The binder covers a mostly helical patch on a DUF2188 domain-containing protein from Caulobacter. Tryptophan, methionine, alanine and valine form a nonpolar strip there, bordered by arginines and by a glutamate from a loop.

Target sequence: MFRYLVFPASDGWRVRLENDDRSLRFDTLQSAERRARWLSMRAAVQGAESEILLLDDAGATVGRWRGERYESLRPFIVVAA

Starting design, a 92-residue minibinder: SLSKSDIKKLEKIKKKVKKLAKKLDKSKSPKERKKLRLQIINNILDAVGIALDANLFDSPKKALRWVIGFLSGIDGPAFKKIANELLNKFKN

The two are predicted to dock like this:
């Protein structure tokens, strides 16, 4: 299982493989996400499973890609009366 | 949108995939066939990356379909098999 992390940085957005301190920089979330999803397609072609974790600026996972499916992992907010 | 540079890169990829597919159709060596198959797939994925970077699609699946259509003039059973396998693998 390969996990790709998409995360904000001071210089834009970055993509890295989990447990790898090297990363690729992108100007926008959209471009970083497209690159991560492309890497995931490449992994699948090679017979490997992968997922993409979208992180917020605190390092919390707020979304996940598995294949072409995106899941929001943002907390549910209950508005009290 | 595709730049003139992107179009040139895509045409170069098409020529390379066409050449590799012809070699694969003629190859009888299992090791060579595996290498050529991977080279074709990697070139197709490079084209997918170009389409995604050009902001034509927000989905690798849509970009892959478009790339296969762009390459549809390539003759021979080896390319058709690879194209169908990729489309089937990413059908969602």
């Amino acid at each position: 299982m390969f996990r790709y992390l998409v995360f904000p940085a001071s210089d834009g957005w970055r993509v890295r493989l989990e447990n790898d301190d090297r990363s690729l920089r992108f100007d926008t979330l959209q471009s970083a996400e497209r690159r991560a999803r492309w890497l995931s397609m490449r992994a699948a072609v090679q017979g490997a499973e992968s997922e993409i974790l979208l992180l917020d600026d605190a390092g919390a996972t707020v979304g996940r890609w598995r294949g072409e499916r995106y899941e929001s992992l943002r907390p549910f907010i209950v508005v009290a009366a | 949108s595709l730049s003139k540079s992107d179009i040139k890169k895509l045409e170069k990829i098409k020529k390379k995939v066409k050449k590799l597919a012809k070699k694969l159709d003629k190859s009888k060596s299992p090791k060579e066939r595996k290498k050529l198959r991977l080279q074709i797939i990697n070139n197709i994925l490079d084209a997918v990356g170009i389409a995604l970077d050009a902001n034509l699609f927000d989905s690798p699946k849509k970009a892959l379909r478009w790339v296969i259509g762009f390459l549809s003039g390539i003759d021979g059973p080896a390319f058709k098999k690879i194209a169908n396998e990729l489309l089937n693998k990413f059908k969602n």

All structures and binding effects described here come from a prediction model, and none is measured at the bench.

## Round 1: Asp58

What happens when a binder loop takes a longer acid, Asp58 to Glu?

Result: The substitution is predicted to be tolerated, but is not kept. Asp58's backbone hydrogen bonds to target Arg37, whereas Glu only grazes Arg34 and Arg37. Binder Lys61 also leaves target Glu68, with little apparent cost.

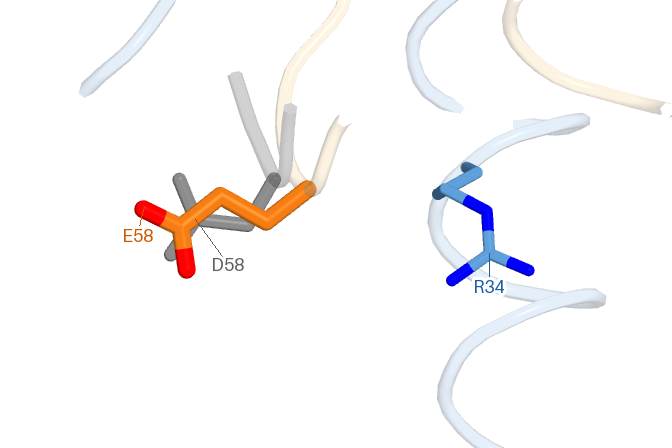
Asp58 to Glu, with the old side chain gray, the new one orange and target Arg34 blue. Throughout, dashed lines are the polar contacts of just the one model drawn; only those that persist from model to model count as bonds in the text.

## Round 2: Pro60

How does Pro60 to Ala, at the start of binder helix 3, fare?

Result: Predicted affinity falls. Proline rests against target Arg37 and Met41, while the alanine variant cannot be placed reliably. The ring may supply both fit and rigidity.

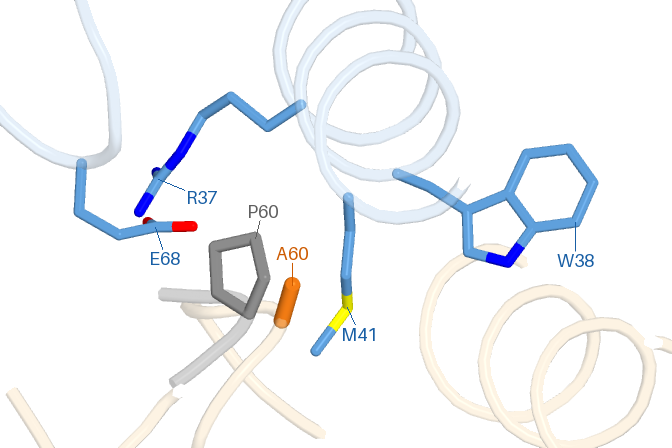
Pro60 to Ala, with target Arg37, Trp38, Met41 and Glu68.

## Round 3: Phe90

What about Phe90 to Leu in binder helix 4?

Result: The design ranks lower. Phenylalanine covers target Met41, Ala44 and Val45; with leucine, the binding arrangement is uncertain. Being nonpolar is apparently not enough here.

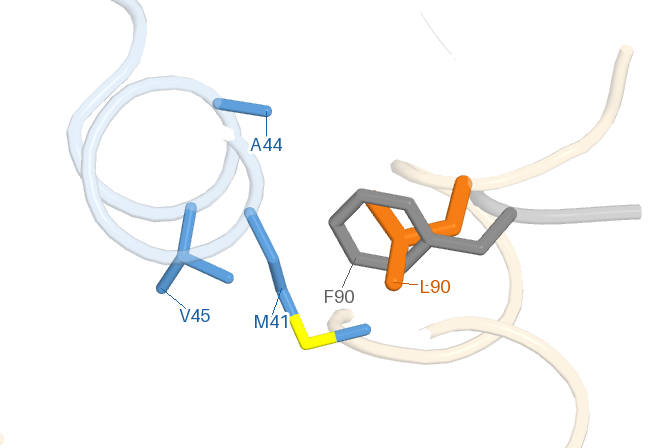
Phe90 to Leu beside target Met41, Ala44 and Val45.

## Round 4: Asp53

What follows from removing a charge in binder helix 2, Asp53 to Val?

Result: This is predicted to be damaging. Aspartate forms a salt bridge with target Arg35, which valine cannot do. That loss may explain why no dependable complex emerges.

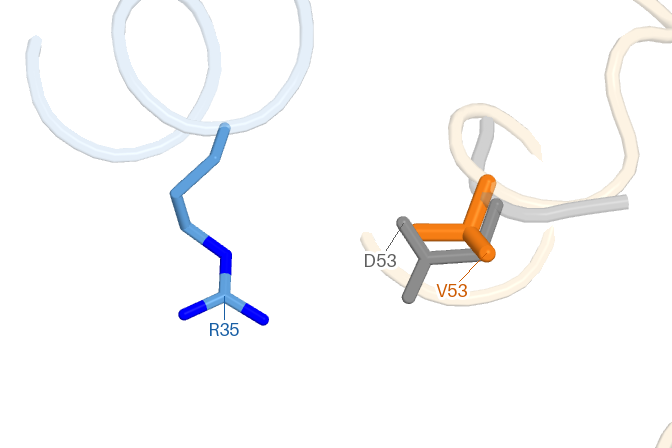
Asp53 to Val beside target Arg35.

## Round 5: Lys61

Where does Lys61 to Ser, in binder helix 3, lead?

Result: Predicted affinity rises, making this the best design so far. Lysine merely leans on target Glu68, while serine hydrogen bonds to it through backbone and side chain. A short hydroxyl plausibly lets the acid approach the start of the helix.

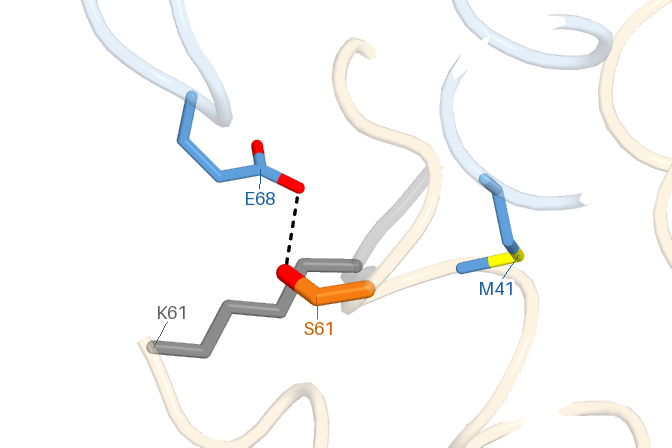
Lys61 to Ser, with target Met41 and Glu68.

## Round 6: Leu52, Leu64 and Phe90

What if binder helices 2, 3 and 4 take Leu52 to Gln, Leu64 to Tyr and Phe90 to Arg?

Result: The design ranks far lower. Leu52 meets target Arg34 and Trp38, while Leu64 and Phe90 share Met41. The variant has no trustworthy placement; polar groups probably suit this strip poorly, though no single substitution can be blamed.

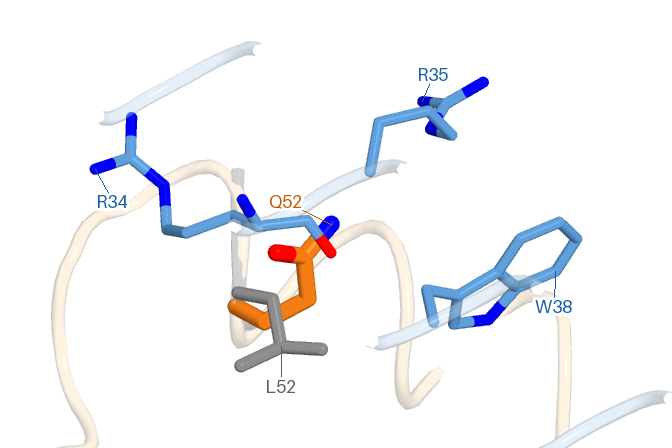
Leu52 to Gln, overlaid on the earlier pose, with target Arg34, Arg35 and Trp38.

## Round 7: Pro60

How does binder helix 3 respond to Pro60 to Tyr?

Result: The variant is predicted to bind far more weakly. Proline's fit against target Arg37 and Met41 gives way to an unresolved interface. Since alanine also ranks lower, proline's particular shape seems to matter.

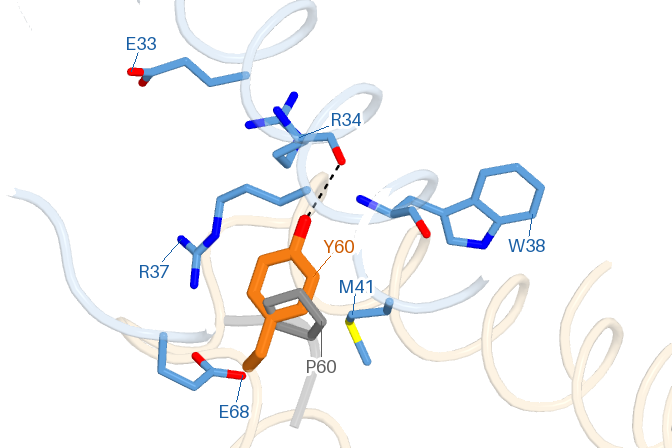
Pro60 to Tyr amid target residues including Arg37, Trp38 and Met41.

## Round 8: Ser61

What does a long, positive side chain do in binder helix 3, with Ser61 to Arg?

Result: It is inferior by the score. Serine's hydrogen bonds to target Glu68 vanish, and arginine only brushes Met41, which binder Leu64 now leaves. New contacts from binder Ile41 to target Val45, and from Asn42 and Asp46 to target Arg42, evidently do not compensate.

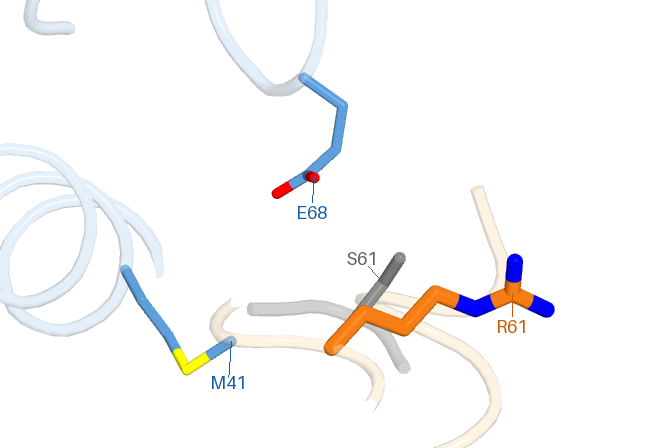
Ser61 to Arg, with target Met41 and Glu68.

## Round 9: Lys89

And Lys89 to Val, in binder helix 4?

Result: Predicted affinity falls. Lysine lies against target Ala44, but valine keeps no lasting contact, perhaps for lack of reach. Binder Ser59 also loses its hydrogen bond to target Glu68, although Ile41 gains contact with target Val45.

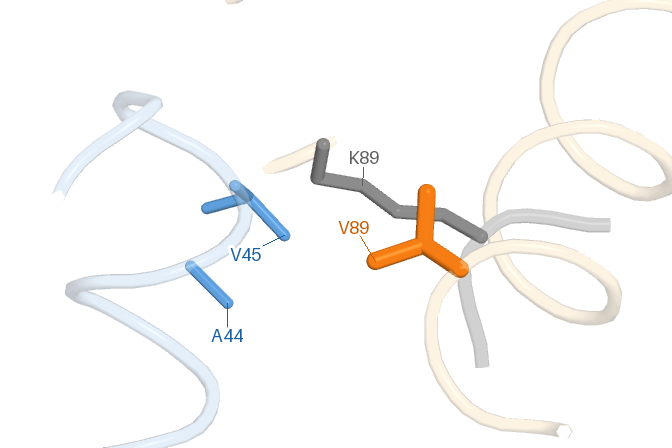
Lys89 to Val near target Ala44 and Val45.

## Round 10: Ile50, Asn55 and Asp75

What comes of Ile50 to Val in binder helix 2, with Asn55 to Gly and Asp75 to Gly in loops?

Result: The design ranks far higher, and all three carry forward. Asn55 hydrogen bonds to target Arg34; glycine hardly reaches it, and binder Asp58 gains a salt bridge to that arginine. Glycine may clear the way for this pairing. Positions 50 and 75 make no stable target contact before or after, but their contribution cannot be excluded.

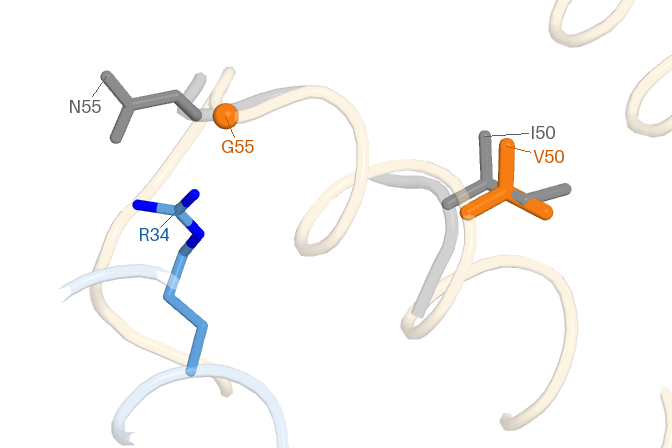
Asn55 to Gly and Ile50 to Val, with target Arg34.

## Round 11: Leu86

How does a larger side chain fare in binder helix 4, Leu86 to Phe?

Result: The variant is predicted to bind more weakly. Phenylalanine settles against target Val45, which leucine only skims, but binder Asp58 loses its salt bridge to Arg34. The local gain seems to cost more elsewhere.

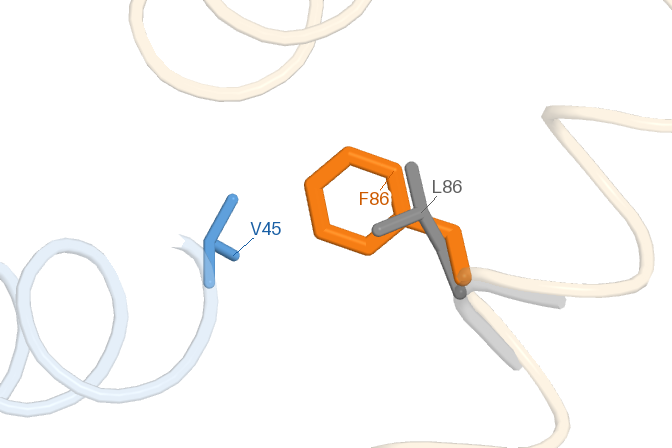
Leu86 to Phe beside target Val45.

## Round 12: Phe57

What does adding a hydroxyl in a binder loop do, Phe57 to Tyr?

Result: It is predicted to be advantageous, giving the best design so far. Either ring makes only glancing contact with target Arg34, so the contacts do not explain the gain.

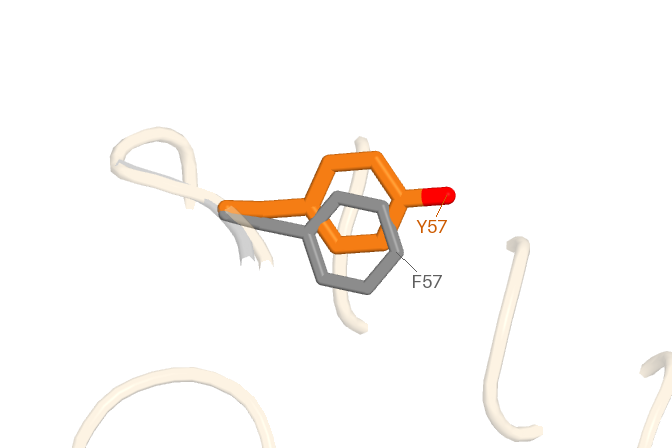
Phe57 to Tyr, with no target residue near enough to draw.

## Round 13: Leu45, Val48 and Asn92

What about Leu45 to Arg and Val48 to Ala in binder helix 2, plus Asn92 to Asp at the chain's end?

Result: Predicted affinity falls sharply. Leu45 nestles against target Met41, Arg42 and Val45, Val48 against Trp38, and Asn92 against Glu68. The variant finds no convincing position. Lost nonpolar contact and repulsion between like charges are both plausible, but cannot be separated.

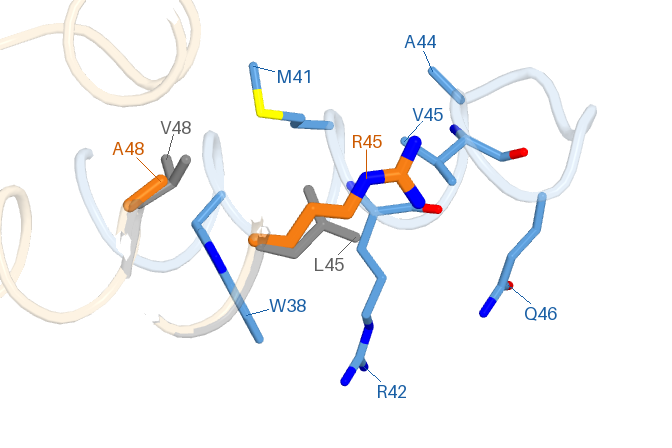
Leu45 to Arg and Val48 to Ala, overlaid on the earlier pose, with target residues including Trp38, Met41, Arg42 and Val45.

## Round 14: Asp46, Ser61 and Lys89

How do Asp46 to Leu, Ser61 to Asn and Lys89 to Leu combine across binder helices 2, 3 and 4?

Result: The design ranks about the same and is not kept. Position 46 loses its faint touch on target Trp38, and Leu89 only skims Ala44 and Val45. Asn61 meets target Glu68 without serine's hydrogen bonds, while binder Asn92 withdraws. These losses leave the unchanged ranking unexplained.

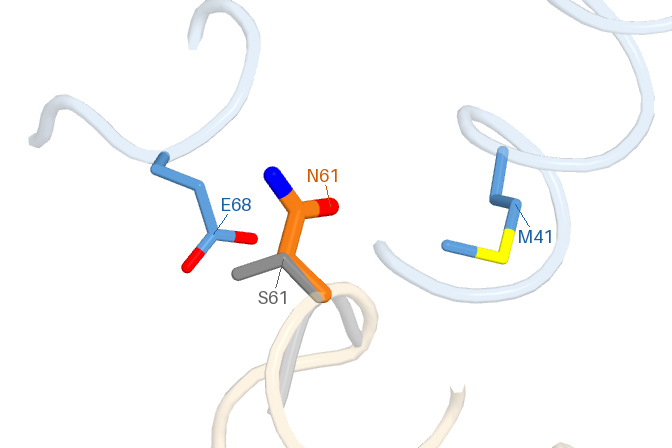
Ser61 to Asn, with target Met41 and Glu68.

## Round 15: Gly55, Tyr57 and Phe90

What if Gly55 to Trp and Tyr57 to Phe, in a binder loop, join Phe90 to Asn in helix 4?

Result: The combination is far inferior by the score, and its placement is uncertain. Both loop positions previously graze target Arg34, while Phe90 covers Met41, Ala44 and Val45. Losing that ring, filling the space at 55 and reversing round 12 may all contribute.

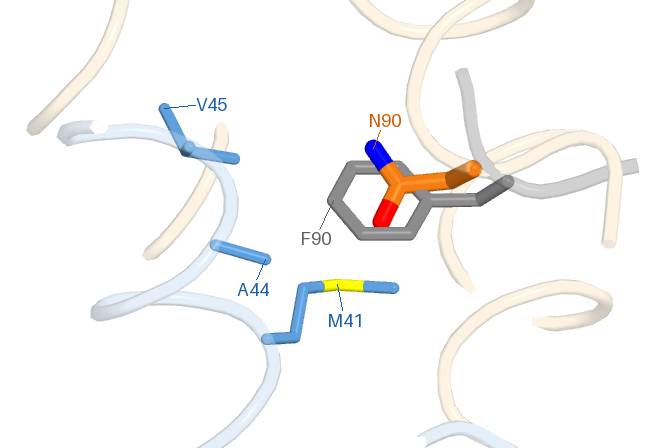
Phe90 to Asn beside target Met41, Ala44 and Val45.

## Round 16: Asp53

How does an aromatic ring fare in binder helix 2, with Asp53 to Tyr?

Result: It is predicted to be very damaging. Tyrosine hydrogen bonds to target Arg35 and lies against it and Trp38, while binder Asn42 and Asp46 engage Arg42. The lost salt bridge to Arg35 appears to outweigh these additions.

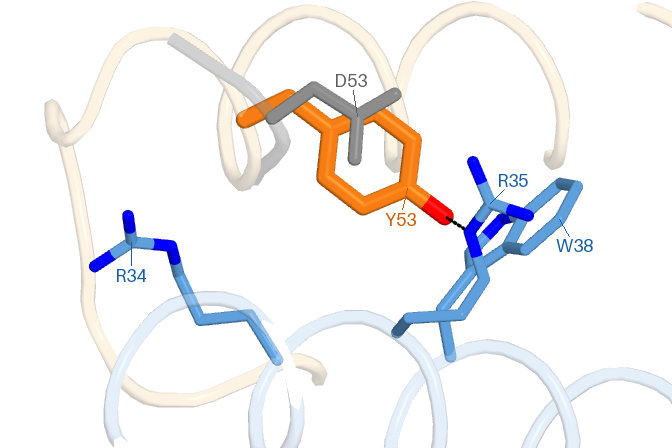
Asp53 to Tyr, with target Arg34, Arg35 and Trp38.

## Round 17: Leu52, Leu86 and Phe90

What follows from Leu52 to Phe in binder helix 2, with Leu86 to Asn and Phe90 to Trp in helix 4?

Result: The design ranks far lower. Beforehand, Leu52 contacts target Arg34 and Trp38, Leu86 brushes Val45, and Phe90 covers Met41, Ala44 and Val45. Afterwards no reliable complex appears. Larger rings may crowd the strip, though no substitution is isolated.

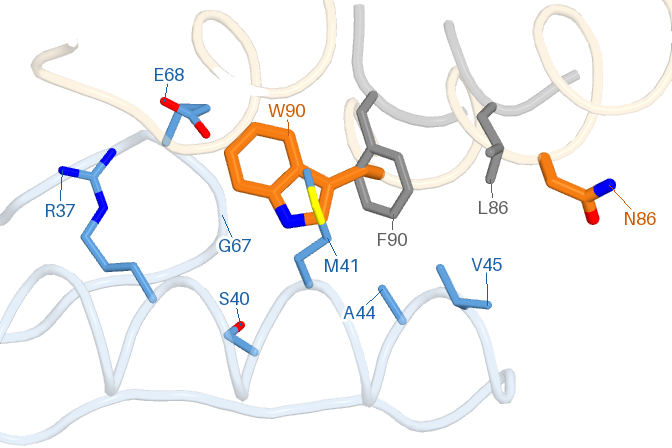
Phe90 to Trp and Leu86 to Asn, overlaid on the earlier pose, with target residues including Met41, Ala44 and Val45.

## Round 18: Leu64

What does Leu64 to Phe do in binder helix 3?

Result: Predicted affinity falls steeply. Leucine sits against target Met41, which phenylalanine scarcely meets. Binder Asp58 also loses its bridge to Arg34, and Asn92 its contact with Glu68, suggesting that the ring shifts the wider interface.

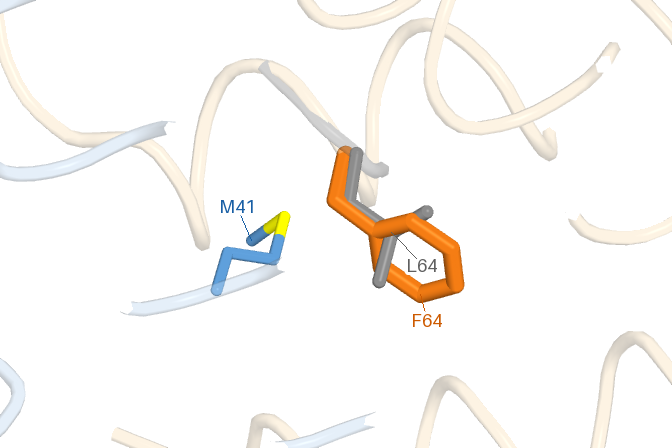
Leu64 to Phe beside target Met41.

## Round 19: Asp53

How does binder helix 2 take Asp53 to Pro?

Result: The variant is predicted to bind far more weakly. The salt bridge to target Arg35 disappears, and proline only grazes Arg34. Binder Leu52 leaves Trp38, Asp58 loses its bridge to Arg34 and Ser59 its bond to Glu68, although Asn42 and Asp46 engage target Arg42. Proline may distort the helix besides removing the charge.

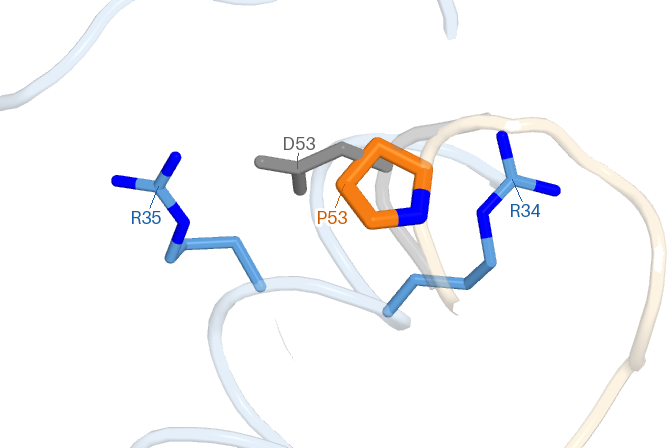
Asp53 to Pro, with target Arg34 and Arg35.

## What the predictions favor

The overall best design comes from round 12 and ranks far higher than the start, with a confidently predicted interface. It carries Ile50 to Val, Asn55 to Gly, Phe57 to Tyr, Lys61 to Ser and Asp75 to Gly.

Final sequence: SLSKSDIKKLEKIKKKVKKLAKKLDKSKSPKERKKLRLQIINNILDAVGVALDAGLYDSPSKALRWVIGFLSGIGGPAFKKIANELLNKFKN

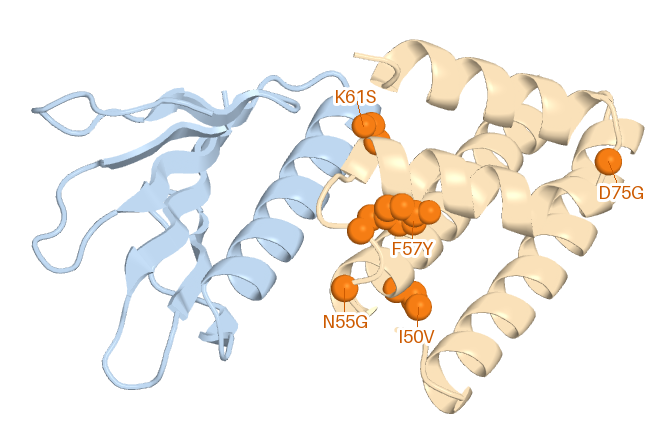
The final complex, with the target pale blue, the binder pale orange and side chains that differ from the start as orange spheres.

Over target Trp38, Met41, Ala44 and Val45, the predictions favor closely fitting nonpolar side chains. Single substitutions support binder Pro60, Leu64 and Phe90, while the evidence for Leu45, Val48 and Leu52 comes only from contacts and combined changes. A side chain longer than valine seems preferable at binder position 89.

Around that strip, they favor Asp53 opposite target Arg35 and a small polar residue at 61, such as serine, facing target Glu68. They also favor Tyr57, for unclear reasons, and the combination containing Gly55, in which Asp58 pairs with target Arg34.

The changes to avoid are removing the acid at binder position 53, replacing Pro60 or Phe90, putting phenylalanine at 64 or 86, and probably placing polar groups over the nonpolar strip. An added contact can still lower predicted affinity when an existing salt bridge is lost with it.